The target is a YraN family protein from Alphaproteobacteria.

Target sequence: MARWIWWIMGVMHLICHRIYVRHVKTLSLNRMHSSTSYSKGLFAEFLARMYLRMHGCRIIKSRYITGRNTNRAEIDIIARYKDTLIFIEVKRRNNLQCAWDAITPTQAVRLRRAAETYIITHNWRGDARFDAIMVCGWKIHWIKNAI

Starting binder sequence: ERRFRLSRAQRRLARAFMQHVAEHPEAFGLDEDDQRDFEFFRRRFDRADDDGDGGDDDLDQAIATMLTYLSKAYLAAAAR

Co-folded model of the target and the binder:
């Protein structure tokens, strides 16, 4: 590993940590919202995957889709922690709308259906649970056992 | 409510770091989905710099946040 990358990482870590601390309370995402709502969702899912890795998870699959038409169901992230498979819904909210949201009953049904398909198709025999990751501004809230 | 902006020197440093990540994605734990998403944001950062648009764009904050998580993930992997 080149020694100059360690210097760059140290400087960027300090700068980014200061930004992370400041963003927790005050950043509005309305400006990013006006550009594209797809890119905000994509960024939130990317952050969620990195956040999970930082906490010891392995990312198994992103954007797992199963079923057709009205039976279509989707899981944003499938991760593994030890012998537990975690099916994750990523929710993004603006700073002014950072109210914590539960997974709706309709969404829970779709998430469970997709998870069952994954478990059966891949012969998963370990534990499984359903989590939510809320990206509010630049702050991440990991809600374990959200269903 | 002051908006955080990267200085010209910090932007240059961020570009160098992002180039290194793009060249060594496995060292940073990036799978194919991560690499695609990372490249999408890297191109936006480069385009914003070329256009000279310094308005109300939160892109600097988004990039800095992304780089914070990447550096933490890398350091955690290196400690193992």

Nothing here has been tested in the laboratory: every structure and every effect on binding is a model's prediction.

## Variant 1: positions 37 and 67

The binder receives leucine in place of Asp37 and tryptophan in place of Leu67. Asp37, in its second helix, forms salt bridges with target Arg49 and Arg63 and touches Leu42 and Phe46. Leu67, in its third helix, rests on target Cys16.

The complex is predicted to form less readily, so the starting design remains the reference, the best design so far. No reliable pose emerges. Leucine cannot pair with arginines and tryptophan may be too bulky, but either could be responsible.

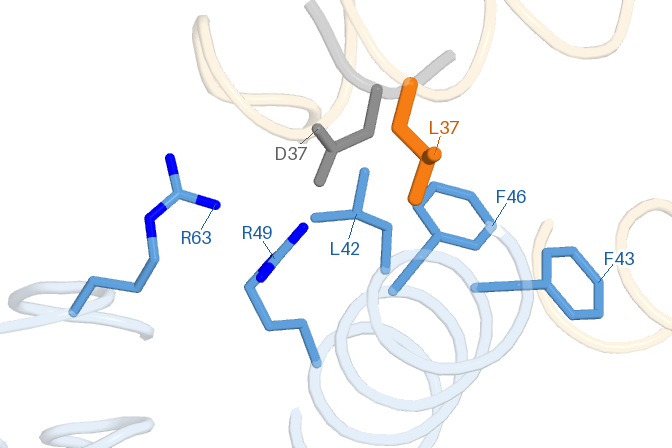
Leucine in place of Asp37 near target Arg49 and Arg63, with the old side chain gray, the new one orange and target residues blue. Dashes in these pictures mark polar contacts in a single prediction; the description keeps to bonds found in a majority of the models.

## Variant 2: positions 1, 6 and 71

Serine goes in place of Glu1, methionine in place of Leu6 and aspartate in place of Ser71. The first two are loop residues without steady contacts, while Ser71 grazes target Met9 and His13.

Predicted binding is preserved, and the reference stays. Asp71 hydrogen-bonds to target His13 and touches Cys16, but the pose shifts and binder Gln10, His20 and Lys72 lose contacts. Gains and losses may simply cancel.

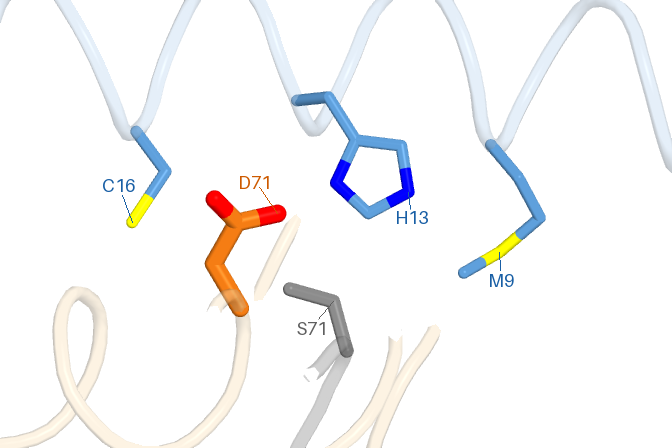
Aspartate in place of Ser71, with target Met9, His13 and Cys16.

## Variant 3: positions 36, 40 and 69

This variant has threonine in place of Arg36, leucine in place of Phe40 and histidine in place of Tyr69. Arg36 sits near the like-charged target Arg63, Phe40 covers target Ser39 and Leu42, and Tyr69 lies against target Leu47, Met54 and Ile140.

The binder is predicted to underperform the reference and cannot be placed with confidence. Shrinking two aromatic side chains on greasy surfaces plausibly outweighs any relief from charge repulsion.

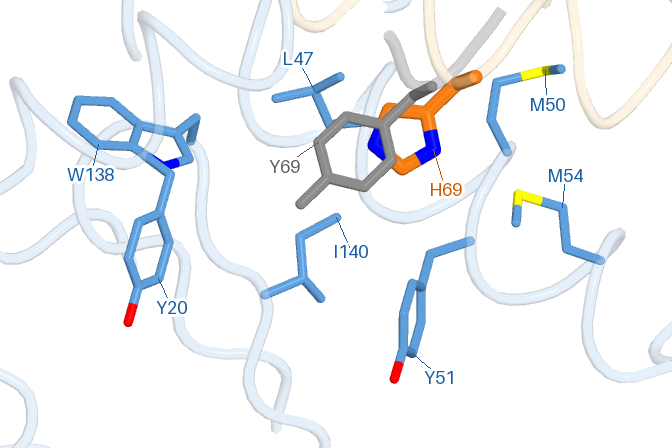
Histidine in place of Tyr69, with target Leu47, Met54 and Ile140.

## Variant 4: positions 20, 34 and 71

Here tryptophan stands in place of His20, arginine in place of Asp34 and asparagine in place of Ser71. His20, in the first helix, touches target Ile5, and Ser71 makes only glancing contacts. Asp34 bridges target Arg49 and Arg53 beside Phe46.

The complex is expected to form less readily, and its pose is uncertain. Charge reversal is a likely culprit, since Arg34 would face the arginines that aspartate attracts.

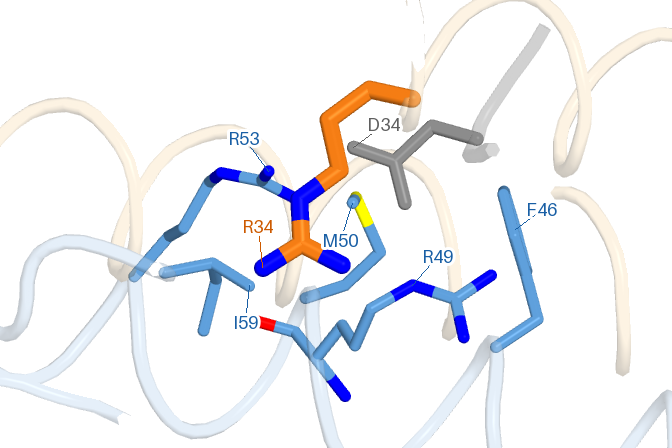
Arginine in place of Asp34, overlaid on the reference pose near target Arg49 and Arg53.

## Variant 5: positions 57 and 72

The substitutions, both in the third helix, are glutamate in place of Asp57 and methionine in place of Lys72. Asp57 has no steady partner; Lys72 lies against target His13 and Met54.

Predicted binding is greatly enhanced, and this variant becomes the reference. Glu57 still has no partner. Met72 keeps the Met54 contact, while binder Tyr69 and Ala73 gain target Met50 and Thr65 gains target Phe43. An uncharged side chain probably suits this methionine-rich patch better than lysine, although the substitutions are not tested separately.

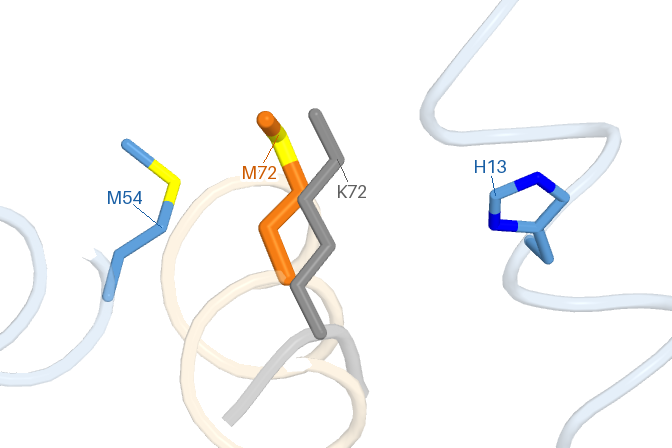
Methionine in place of Lys72, with target His13 and Met54.

## Variant 6: positions 17 and 40

The binder takes tyrosine in place of Phe17 and histidine in place of Phe40. In the new reference, Phe17 touches target Ile8 and Met12, and Phe40 touches target Ser39.

It is predicted to underperform the reference badly. The pose shifts, with Tyr17 on target Met9 and Met12, and His40 on target Phe43. Binder Phe38 and Phe41 lose target Phe46 and Leu42, respectively, suggesting that the second helix sits less snugly with a polar ring at position 40.

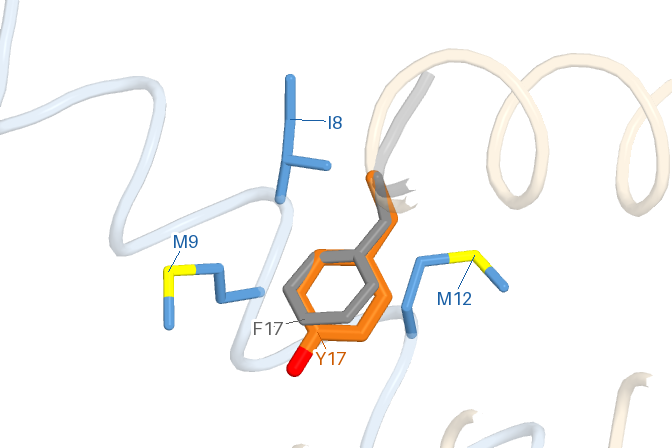
Tyrosine in place of Phe17, with target Ile8, Met9 and Met12.

## Variant 7: positions 13, 68 and 69

Phenylalanine goes in place of Leu13, serine in place of Thr68 and valine in place of Tyr69. Leu13 touches target Val11, and Thr68 target Cys16. Tyr69 nestles among target Leu47, Met50, Tyr51 and Ile140, hydrogen-bonding to the backbone of Trp138.

The complex is predicted to form far less readily. Phe13 adds target Trp7 and Gly10, but Ser68 loses its contact and Val69 retains only target Met50 and Tyr51. Valine lacks tyrosine's reach and hydroxyl, which may explain much of the loss.

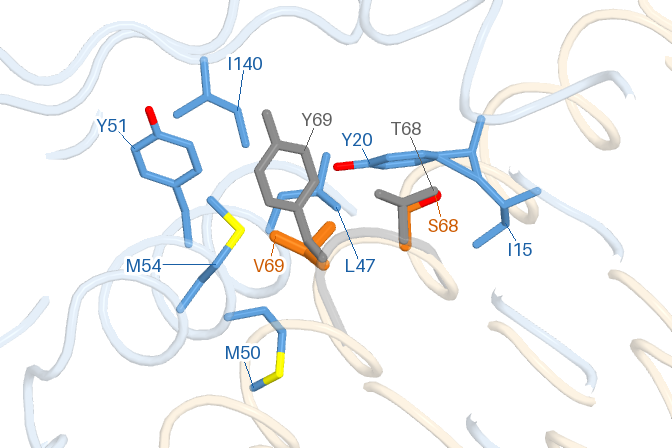
Valine in place of Tyr69 and serine in place of Thr68, with target Leu47, Met50, Tyr51 and Ile140.

## Variant 8: positions 17, 56 and 67

This variant carries tyrosine in place of Phe17, proline in place of Asp56 and glutamine in place of Leu67. Phe17 and Leu67 share target Met12, with Phe17 also on Ile8. Asp56, in a loop, has no steady contact.

Computed binding is sharply diminished, and no dependable pose results. Glutamine brings a polar amide to a nonpolar contact and proline restricts the loop, but their effects cannot be separated from tyrosine's.

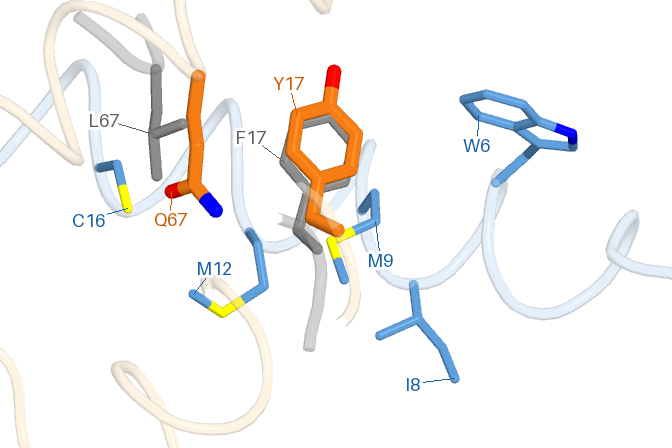
Tyrosine in place of Phe17 and glutamine in place of Leu67, with target Ile8 and Met12.

## Variant 9: positions 34, 62 and 71

Now glycine stands in place of Asp34, leucine in place of Ala62 and threonine in place of Ser71. Asp34 pairs with target Arg49 and Arg53, Ala62 meets target Phe43 and Trp138, and Ser71 has no steady partner.

The binder is expected to fall far short of the reference, and its placement is unresolved. Glycine cannot form salt bridges and tends to loosen helices. Together with variant 4, this suggests that the acid at position 34 matters.

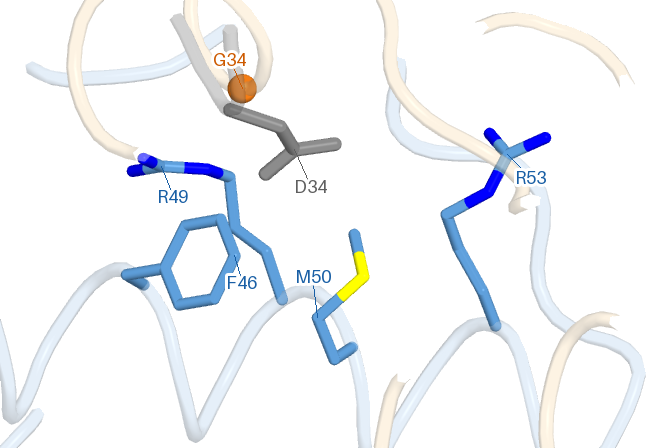
Glycine in place of Asp34, with target Arg49 and Arg53.

## Variant 10: positions 41 and 74

The substitutions are isoleucine in place of Phe41 and tryptophan in place of Tyr74. Phe41 spans target Leu42 and Phe43; Tyr74 touches target Met1 and Met9.

The modelled complex forms much less readily. In a shifted pose, Ile41 reaches only target Phe43, Trp74 lies on target Trp6 and Met9, and binder Thr65 loses target Phe43. A branched side chain may be a poor stand-in for the broad ring at position 41.

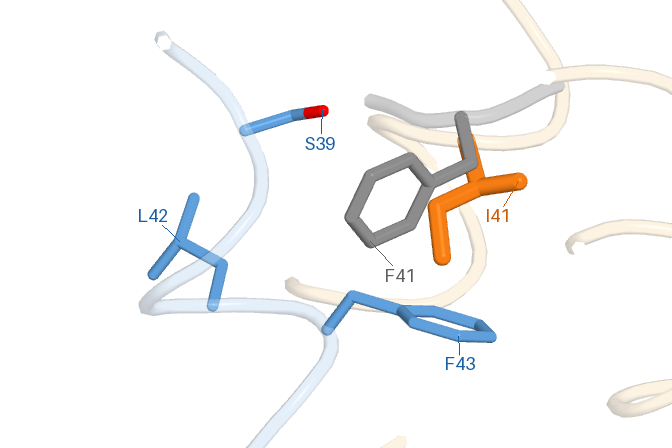
Isoleucine in place of Phe41, with target Ser39, Leu42 and Phe43.

## Variant 11: positions 37 and 69

Glycine goes in place of Asp37 and histidine in place of Tyr69. Asp37 pairs with target Arg49 beside Leu42, while Tyr69 fills the site between target Leu47, Met50, Tyr51 and Ile140.

Predicted binding is diminished. The binder adopts a different pose, with Gly37 brushing target Leu42 and Phe46, and His69 on target Met50 and Arg53. Losing both a salt bridge and the tyrosine's fit probably leaves too little to hold the original arrangement.

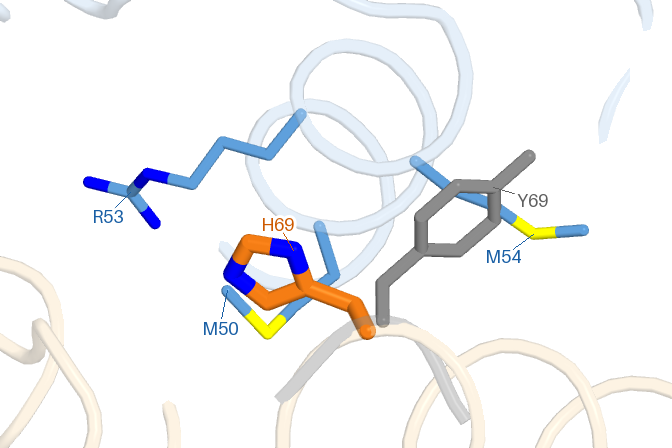
Histidine in place of Tyr69, with the reference binder overlaid on the new pose near target Met50, Arg53 and Met54.

## Variant 12: positions 20, 58 and 62

The binder receives tyrosine in place of His20, glutamate in place of Asp58 and glutamine in place of Ala62. His20 touches target Trp4 and Ile5, Asp58 skims target Trp138, and Ala62 meets target Phe43 and Trp138.

It is predicted to outperform the reference and takes over that role. Tyr20 lies on target Met1 and Ile5, Glu58 reaches target Ser35, and Gln62 keeps target Phe43. Binder Asp37 also regains its salt bridge to target Arg63. Longer side chains may extend the interface, though no single one can be credited.

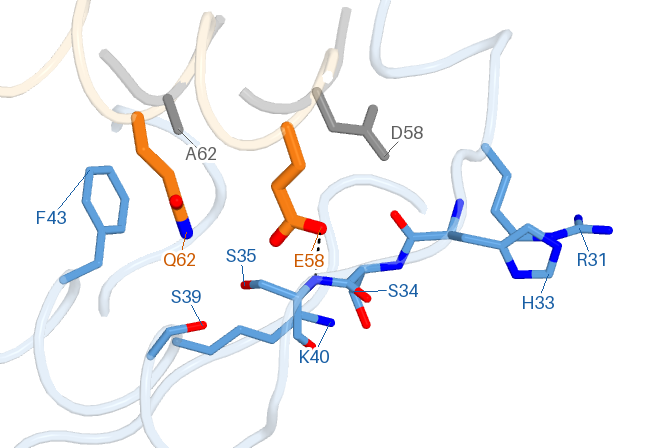
Glutamate in place of Asp58 and glutamine in place of Ala62, with target Ser35 and Phe43.

## Variant 13: positions 17, 33 and 65

This variant has glutamate in place of Phe17, serine in place of Asp33 and isoleucine in place of Thr65. Phe17 now touches target Met9, Asp33 target Ser62, and Thr65 target Tyr20, Phe43, Leu47 and Trp138.

The complex is predicted to form more readily, making this the new reference. Ile65 holds target Phe43, Leu47 and Trp138, a greasy cluster that plausibly prefers it to threonine's hydroxyl. Ser33 makes only faint contacts. The pose also shifts: Glu17 lies against target Trp4 and Trp7, binder Phe28 gains Trp4, and binder Ala14 gains Trp7. That rearrangement may contribute too.

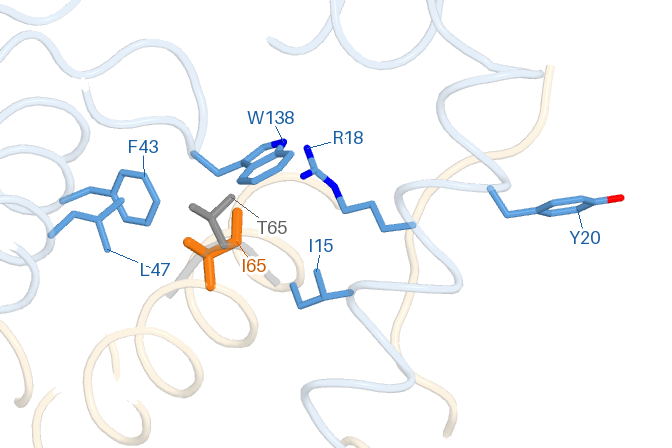
Isoleucine in place of Thr65, with target Phe43, Leu47 and Trp138.

## Variant 14: positions 40, 61 and 65

Aspartate goes in place of Phe40, threonine in place of Gln61 and valine in place of Ile65. Phe40 covers target Tyr38, Ser39 and Leu42, Gln61 has no steady contact, and Ile65 occupies the cluster just described.

Predicted binding is greatly diminished. The pose shifts; Val65 keeps isoleucine's partners and Thr61 gains target His23 and Trp138, but Asp40 scarcely reaches target Leu42. Trading a ring for a small charged group looks like the main cost.

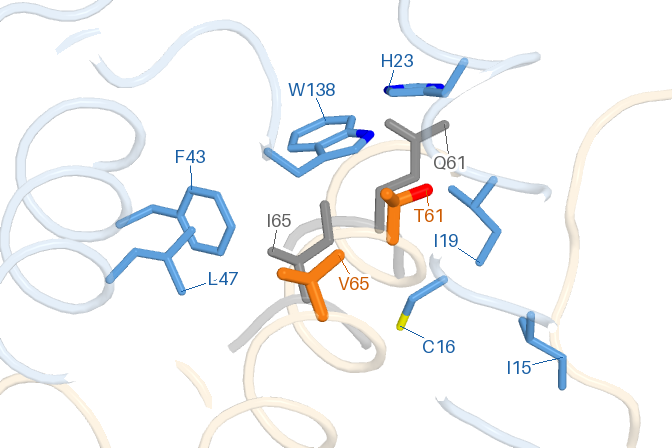
Valine in place of Ile65 and threonine in place of Gln61, with target His23, Phe43, Leu47 and Trp138.

## Variant 15: positions 1, 66 and 67

Here arginine stands in place of Glu1, proline in place of Met66 and histidine in place of Leu67. Glu1 brushes target Lys25 and Ser28, Met66 rests on target Phe43 and Phe46, and Leu67 on target Trp7.

The binder is predicted to do far worse than the reference, with no trustworthy pose. Proline lacks the backbone hydrogen that a helix needs, so it may distort the third helix at the heart of the interface.

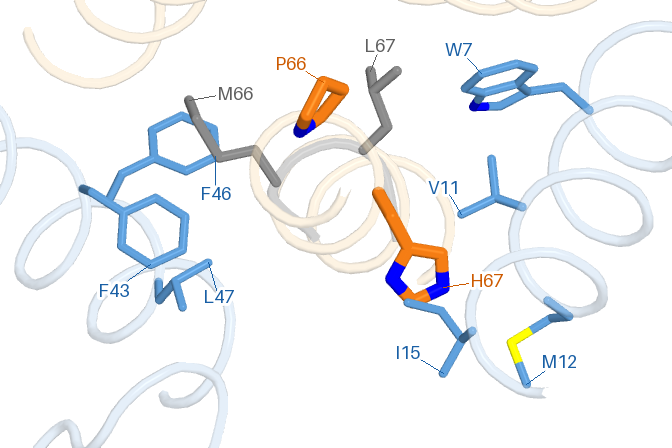
Proline in place of Met66 and histidine in place of Leu67, overlaid on the reference pose near target Trp7, Phe43 and Phe46.

## Variant 16: positions 1, 17 and 37

The substitutions are serine in place of Glu1, lysine in place of Glu17 and arginine in place of Asp37. Glu1 is only loosely engaged, Glu17 touches target Trp4 and Trp7, and Asp37 bridges target Arg49 and Arg63.

The complex is expected to form less readily. In a shifted pose, Ser1 has no steady partner and Lys17 hydrogen-bonds to the backbone of target Trp7. Arg37 finds target Glu45 but sits close to both arginines, whose repulsion probably outweighs the new salt bridge.

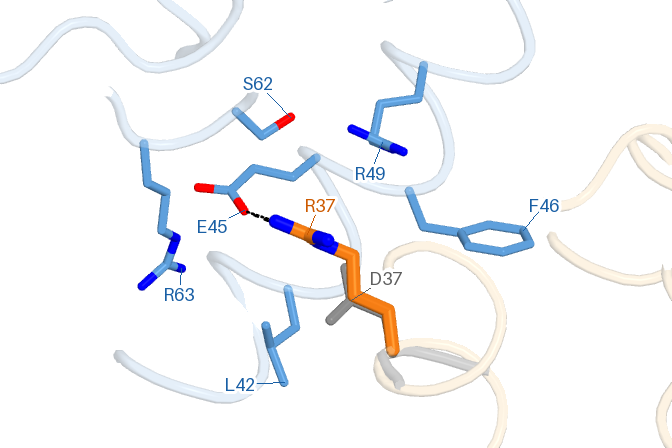
Arginine in place of Asp37, with target Glu45, Arg49 and Arg63.

## Variant 17: positions 30, 72 and 73

The binder takes serine in place of Leu30, alanine in place of Met72 and glycine in place of Ala73. Leu30 grazes target Met50, Met72 lies on target Met54, and Ala73 on target Met50.

Computed binding is strongly diminished, and the pose shifts. Ser30 and Gly73 make no steady contacts, and Ala72 hardly reaches target Met54. The smaller side chains probably leave the target's methionine patch uncovered.

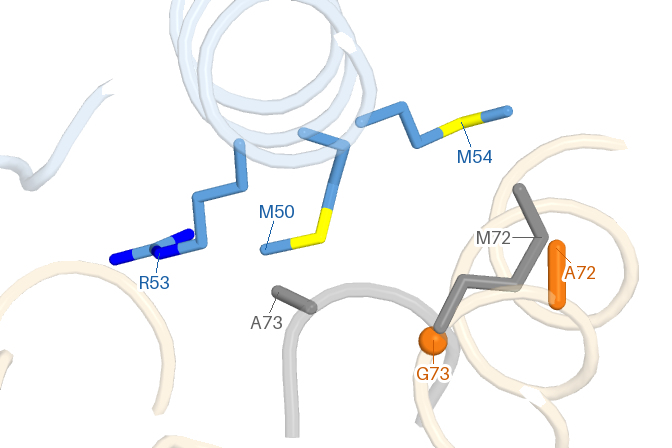
Alanine in place of Met72 and glycine in place of Ala73, with target Met50 and Met54.

## Variant 18: positions 3, 37 and 41

Valine goes in place of Arg3, isoleucine in place of Asp37 and methionine in place of Phe41. Arg3 has no steady partner, Asp37 pairs with target Arg49 and Arg63, and Phe41 covers target Ser39, Leu42 and Phe43.

The binder is predicted to underperform the reference by a wide margin. Val3 remains unengaged, Ile37 settles on target Leu42, Phe43 and Phe46, and Met41 keeps only Phe43. The new greasy contacts apparently cannot repay the lost salt bridges and ring.

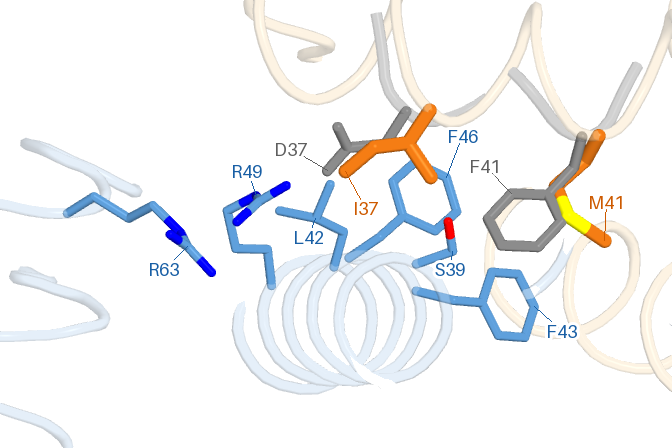
Isoleucine in place of Asp37 and methionine in place of Phe41, with target Leu42, Phe43, Arg49 and Arg63.

## What the predictions favor

The best design is variant 13, which also carries the substitutions of variants 5 and 12. It is predicted to bind far better than the start, with a confidently modelled interface.

Final binder sequence: ERRFRLSRAQRRLARAEMQYVAEHPEAFGLDESDQRDFEFFRRRFDRADDDGDGGDEELDQQIAIMLTYLSMAYLAAAAR

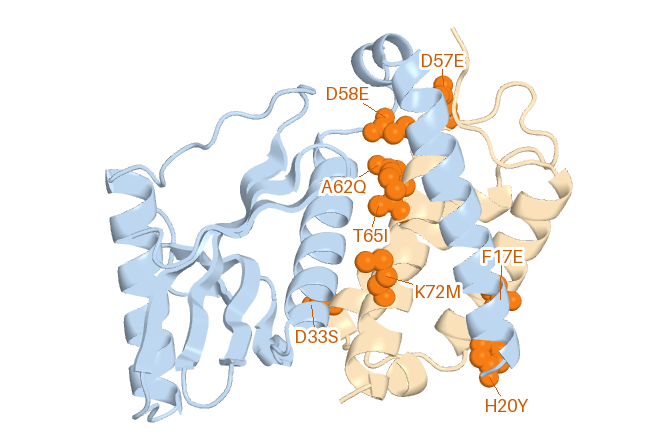
The final complex, with the target pale blue, the binder pale orange and side chains that differ from the start as orange spheres.

Because substitutions come in groups, each preference is an inference. The predictions favor a nonpolar face on the binder's third helix: Ile65 and Met66 against target Phe43, Met72 against target Met54, and Tyr69 reaching from target Leu47 to Ile140, with its hydrogen bond to the Trp138 backbone.

On the second helix, they favor acids at positions 34 and 37, facing target Arg49, Arg53 and Arg63, and phenylalanines at 40 and 41 over target Leu42 and its neighbors. The first helix and Leu67 cover target Trp4 and Trp7, and position 17 need not be aromatic.

They argue against removing or reversing those acids, shrinking the side chains at 40, 41, 69 or 72, making position 67 polar or bulky, and putting proline or glycine into the contacting helices.